# Shaping a minibinder for a TlpA family reductase

The target is a TlpA family protein disulfide reductase from Nocardiopsis alba. Its binding site combines hydrophobic side chains from strands and a helix with nearby loops that carry acidic residues.

Target sequence: GRILVLNVWASWCGPCRAEQPVLDEVFAEYGDLGVDFLGVNIKDNETAALAYTENKGVEYPSLYDQPGEIPQAFRETVPPRAIPSTLVISPEGEIAARVIGPTTYGQLTGLLDPLVVEYGFGDPQERPRVSEQESAEPEDTEEADDADASDAPRTEADG

Starting binder, 90 residues: MSEELREEFARRLLAKLERHASPEDREEFERFRARVRRGLPLPAVVVDPNGRPSVYLIYPGGLVRVPRNLARHAEEVVEEFERRERELRQ

In silico complex, binder last:
Amino acid sequence: GRILVLNVWASWCGPCRAEQPVLDEVFAEYGDLGVDFLGVNIKDNETAALAYTENKGVEYPSLYDQPGEIPQAFRETVPPRAIPSTLVISPEGEIAARVIGPTTYGQLTGLLDPLVVEYGFGDPQERPRVSEQESAEPEDTEEADDADASDAPRTEADG
Amino acid sequence: MSEELREEFARRLLAKLERHASPEDREEFERFRARVRRGLPLPAVVVDPNGRPSVYLIYPGGLVRVPRNLARHAEEVVEEFERRERELRQ
């Protein structure tokens, strides 16, 4: 068992596109810490979805679930039409956390770190940082995220 | 997939995976088996760029990945049941 970040998205979804860099950064930083990512593409055209992932360089796989059956299965936890939504699934397969709406780096890493420690996958404070060399000041990014601005009024990331 | 088909799917999946589980897969298979018995799963298959399948069983409270070494066997069961579902809708 590994930790799984499950992200519900569509290529036409503006907030999904806005959060993609956060998902890519966390994916790159947490790969050796027992964290996998899986996208769930819903309400979309498969050709458009594939073009999106190619254009953005998304390195983790997605399920193509045009009827939206997978979010429907989670509807008691996450509204089935809430795009984007992100679930953090424990190594035991249980939903450990959820973010309704776009996630932020701080929200997602804050949800993952306790699980990484609990399940013994390593020390998340020592993880490689994608922007460590180029963005020596990630706090500027964090301040924008900490603004609690808006686009994500139901941020399950902070629990 | 109807509840009847999901129940049959789960039973056949577990039987096939149990036959193919090596001793090294045993603990992971048993944890997976316990999760399948909690509900009527919705199966989902994804194939990574290297052609390796991953099979997930989706439940209202979470999801479980089929053990990676058993994923191709699980994929076969999923394909069988998807084919049956298509035939019932004709």

All structures and binding effects here come from computation, and none has been checked by experiment. Each candidate makes substitutions in the baseline, the best binder so far.

## The binder's strands

What happens with P41→K and Y59→R together? The binder's P41 has no lasting target contact, and its Y59 grazes target A73 and F74. The pair is predicted to weaken binding. No reliable pose emerges, so neither substitution can be singled out.

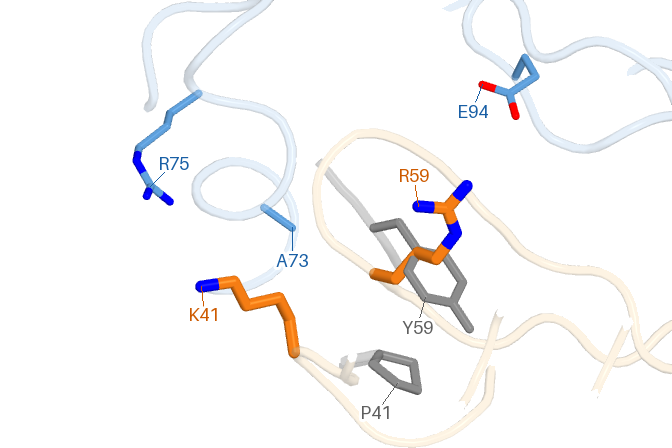
Y59→R and P41→K with target A73, R75 and E94, showing old side chains in gray, new ones in orange and target residues in blue. Each close-up shows one of several predicted models, with close polar atoms joined by dashes; the text follows the consensus of the predictions, so the two can differ.

How do V45→L and L63→Q fare? Binder V45 brushes target L63, while the binder's own L63 rests against target L4 and I89 and shares a backbone hydrogen bond with G93. This candidate is computed to be unfavorable. Its placement is uncertain; a polar amide may suit that greasy pocket poorly, though V45→L could also contribute.

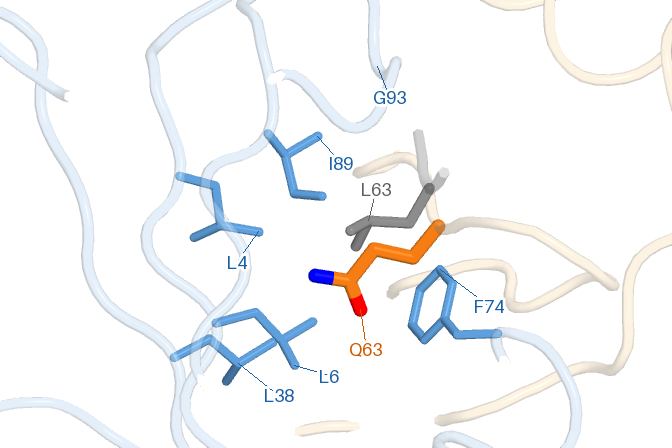
L63→Q, overlaid on the earlier pose, with target L4, F74, I89 and G93.

What does D48→E do? The binder's D48 makes no consistent contact with the target. Predicted binding is about unchanged, and the baseline stays. The longer side chain keeps the same charge, and without a dependable pose there is little more to infer.

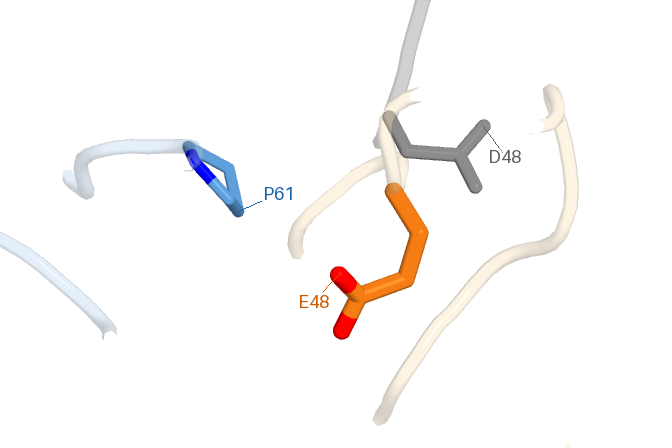
D48→E beside target P61.

What about G61→R with L63→I? Binder G61 bonds backbone to backbone with target I95, and binder L63 occupies the pocket at target L4 and I89. The pair is expected to enhance affinity and becomes the baseline. The new residues keep those contacts and the bond to target G93, while binder V46 loses touch with target L38. The contacts do not explain the gain or show which substitution supplies it.

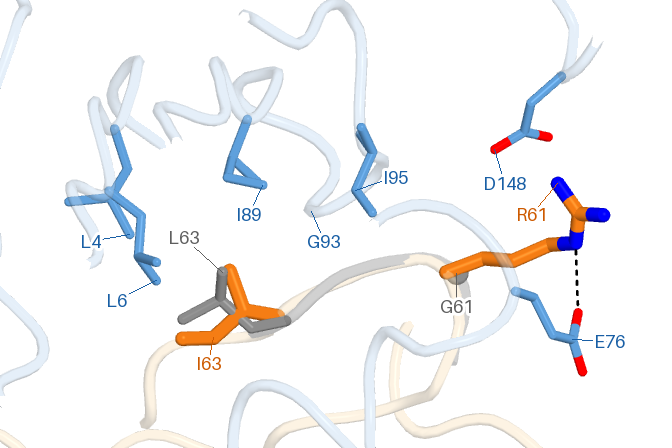
L63→I and G61→R with target L4, I89, G93 and I95.

## The target helix and neighboring pocket

How does L42→Y change things? The binder's L42 lies against E69 on the target helix. By the model, this candidate is less likely to bind. Its pose is unresolved, but the aromatic ring may be too bulky for the spot.

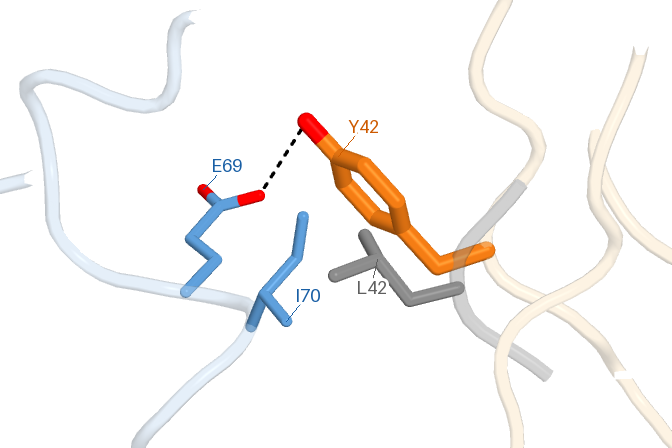
L42→Y next to target E69 and I70.

And L42→R? This replaces the same leucine, resting on target E69, with a positively charged residue. The substitution is predicted to diminish binding. No convincing pose appears, which suggests that leucine's nonpolar contact is worth more here than a possible charge pair.

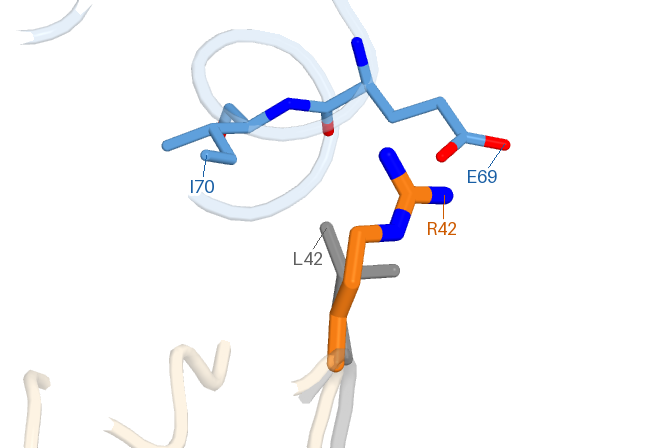
L42→R, superimposed on the earlier pose, with target E69 and I70.

What follows from M1→Y and I63→W? Binder M1 has no regular target partner, whereas binder I63 contacts target L4 and I89 and bonds to the G93 backbone. The combination is computed to be strongly unfavorable. The model cannot place it reliably. Tryptophan plausibly overfills the pocket, although it is not tested alone.

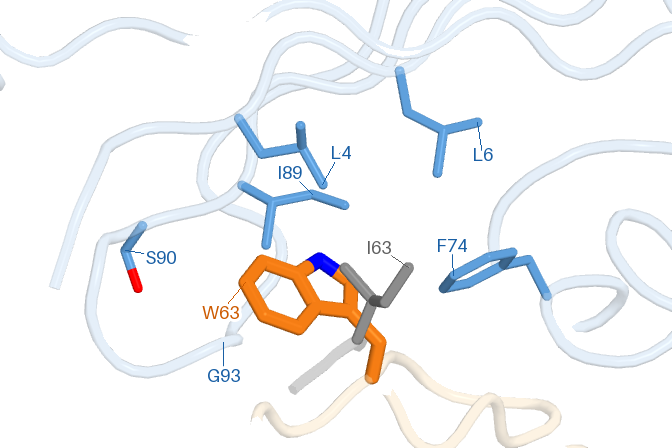
I63→W among target L4, L6, F74 and I89.

What if P41→K is paired with D48→E? Neither original binder residue holds a steady target contact. Together the substitutions are predicted to strengthen binding, and both enter the baseline. Binder K41 now leans on target A73, E48 skims target P61, and I63 trades target I89 for F74. Lysine's long carbon chain may help it reach the helix, but it is never tried alone, so the credit belongs to the pair.

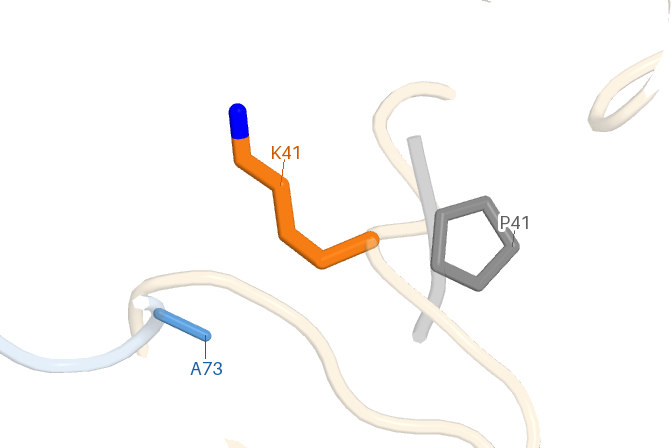
P41→K beside target A73.

## The interface rim and binder loops

How do R35→Y and L42→A perform? Binder R35 hydrogen-bonds to the backbone of target P91 and lies against E92, forming a salt bridge; binder L42 lightly touches target E69 and I70. The pair is expected to reduce affinity sharply. Y35 settles on target G93 and E94, and A42 has no stable contact. Binder R38 gains a salt bridge to target E94 and I63 regains target I89, but these apparently cannot offset the lost interactions.

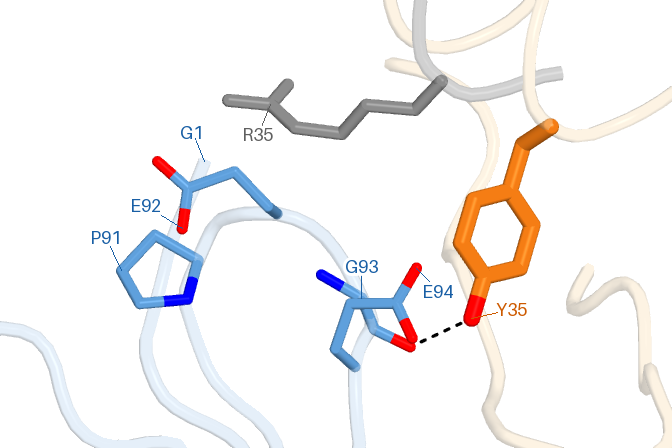
R35→Y with target P91, E92, G93 and E94.

Where does R68→S lead? Binder R68 forms a salt bridge with target D36 but also sits near the like-charged target R2. The substitution is computed to be roughly neutral and is not kept. Serine makes no lasting contact, so losing the attraction and the repulsion together may even out.

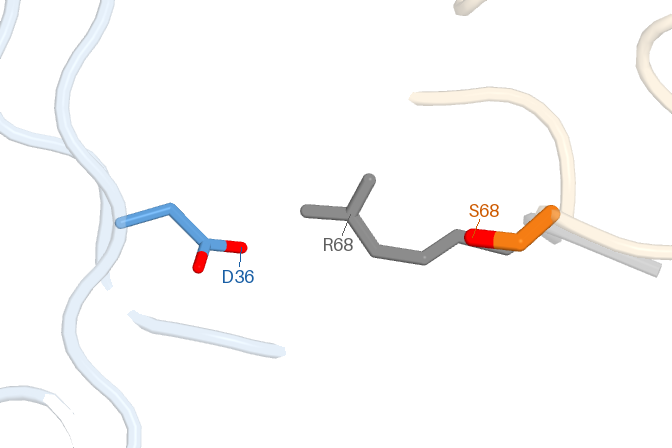
R68→S near target D36.

What comes of P49→I and P60→L? Binder P49 rests on target P61, and binder P60 grazes target A73, F74, T77 and I95. The model makes this candidate much less likely to bind. It has no trustworthy pose. Prolines restrict the backbone, so either replacement could disturb a loop's shape.

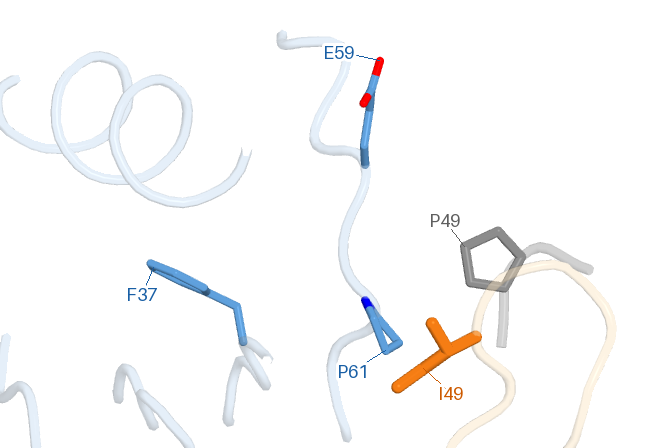
P49→I, laid over the earlier pose, with target F37, E59 and P61.

How does P60→G fare by itself? The binder's proline makes only those light contacts around target A73 and F74. Glycine is predicted to weaken binding greatly. The pose is uncertain, but so large an effect suggests that proline shapes the turn leading into the backbone bond with target I95.

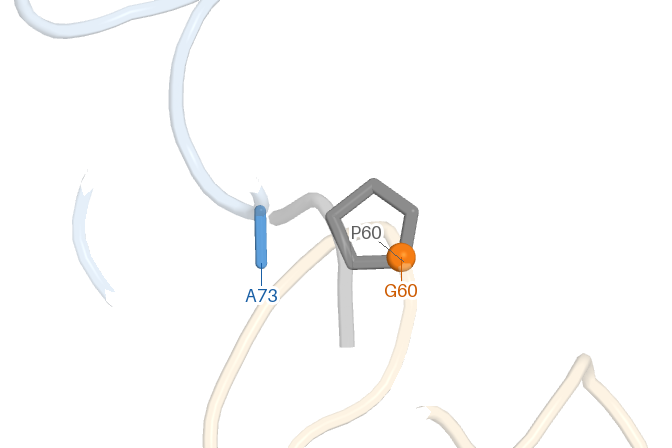
P60→G near target A73.

## The face of the binder's sheet

What is the effect of R31→E with L42→D? Binder R31 has no persistent target contact, and L42 brushes target E69 and I70. The pair is predicted to diminish binding severely. No clear pose results. Aspartate could be repelled by target E69, though the charge reversal at binder position 31 may matter too.

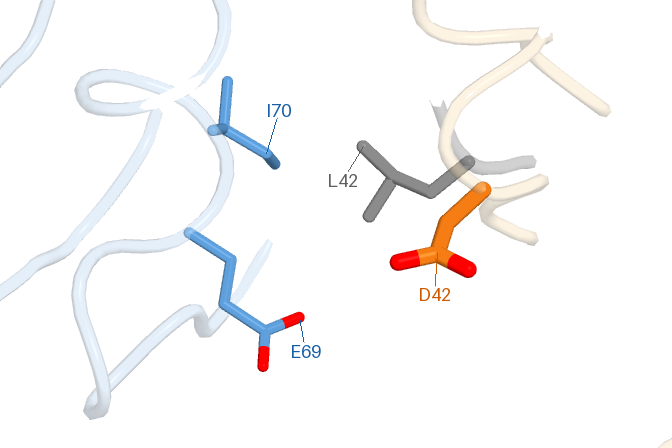
L42→D facing target E69 and I70.

What about L42→I? The binder's leucine is still only just in contact with target E69 and I70. Expected affinity hardly moves, so leucine stays. Isoleucine sits more fully against both residues. Given the other replacements here, a medium-sized aliphatic side chain seems to be what fits.

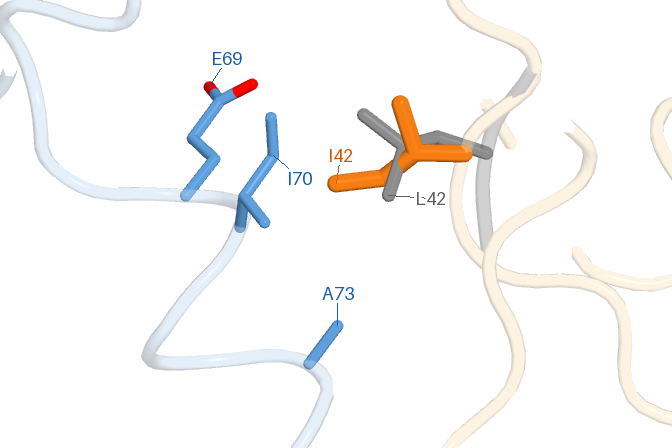
L42→I with target E69, I70 and A73.

How do E48→R and I63→L work out? Binder E48 skims target P61, while I63 nestles against target L4, L6 and F74 and bonds to the G93 backbone. This combination is computed to be highly unfavorable, with no dependable pose. Leucine fits this pocket in the starting design, which casts suspicion on the charge reversal, but the effects are not separated.

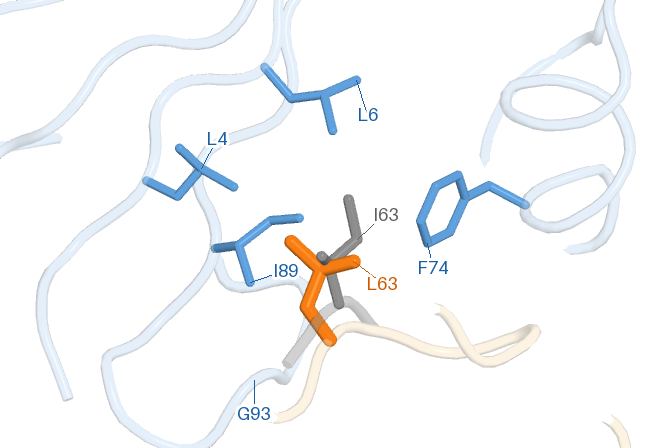
I63→L among target L4, L6, F74 and I89.

What do V45→E and Y56→L bring? Binder V45 has a glancing contact with target L63, and binder Y56 lies against target L38. By the model, the candidate is far less likely to bind. Its position is unresolved; a charge in the strand, the loss of an aromatic surface, or both could be responsible.

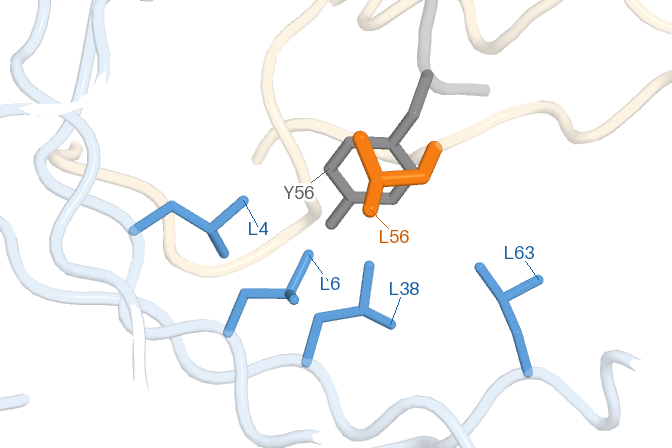
Y56→L, placed on the earlier pose, with target L4, L6, L38 and L63.

What does V46→A do? The binder's V46 presses against target P61 and L63. This substitution is predicted to boost binding substantially and joins the baseline. Alanine keeps only the contact with target L63, while binder I63 returns to target I89 and leaves L6 and F74. The smaller side chain may relieve crowding and let the sheet seat better.

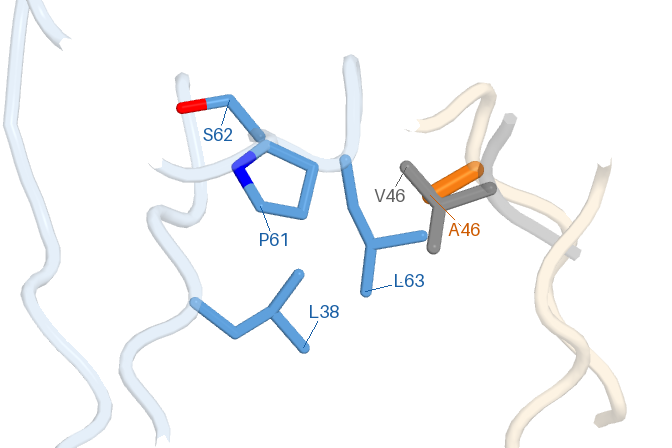
V46→A with target L38, P61, S62 and L63.

How do A44→L and P60→I fare together? Binder A44 touches target L63, and the backbone of binder P60 now hydrogen-bonds to target T77. The pair is expected to reduce affinity drastically. No reliable pose is found. Leucine may crowd a close-fitting surface and isoleucine may reshape the turn, but their shares are unknown.

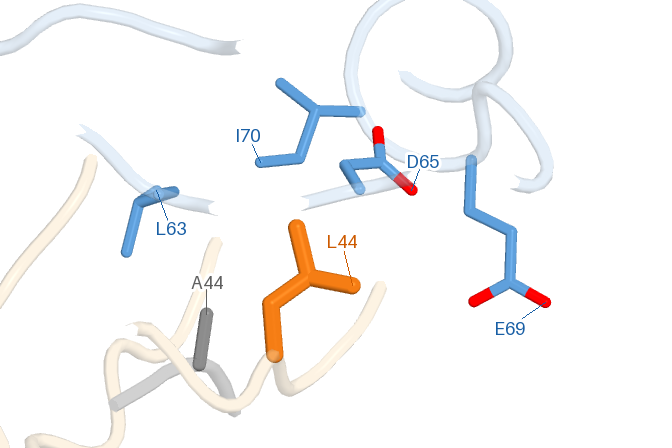
A44→L near target L63, D65, E69 and I70.

## The whole interface

The best design carries P41→K, V46→A, D48→E, G61→R and L63→I. It is predicted to bind far more strongly than the starting design, and its interface is modeled with confidence.

Final sequence: MSEELREEFARRLLAKLERHASPEDREEFERFRARVRRGLKLPAVAVEPNGRPSVYLIYPRGIVRVPRNLARHAEEVVEEFERRERELRQ

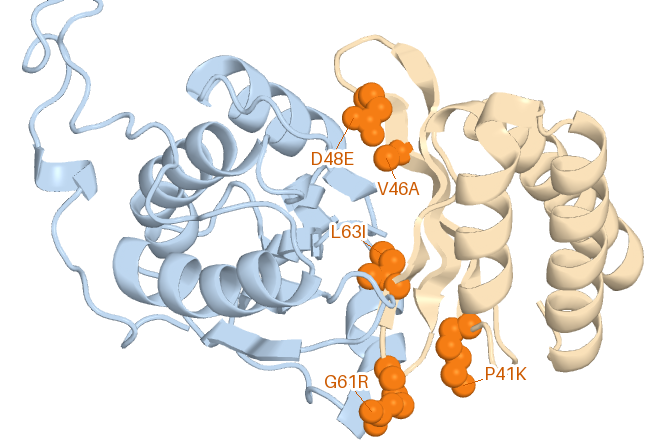
The final complex, with the target pale blue, the binder pale orange and side chains that differ from the start as orange spheres.

The predictions favor a sheet that lies close against the target's hydrophobic surface. Small residues at binder positions 44 and 46 meet target L63, with the clearest evidence for alanine at 46. Binder Y56 covers target L38, and I58 contacts target I70 and F74. Aliphatic side chains of medium size suit position 42, beside target E69, and position 63, beside target I89. Binder K41, gained together with E48, reaches target A73.

Backbone hydrogen bonds join binder residues 61 and 63 to target I95 and G93, with proline favored just before them at 60. At the rim, binder R35 and R37 bond to the backbone of target P91 and E92, and R37 and R61 pair with target E94. Binder R68 pairs with target D36 but appears dispensable.

The predictions argue against glycine at binder position 60 and aromatic or charged residues at 42. More tentatively, since the evidence comes from paired substitutions, they discourage bulk at 44, polar or very large side chains at 63, and giving up R35 or Y56.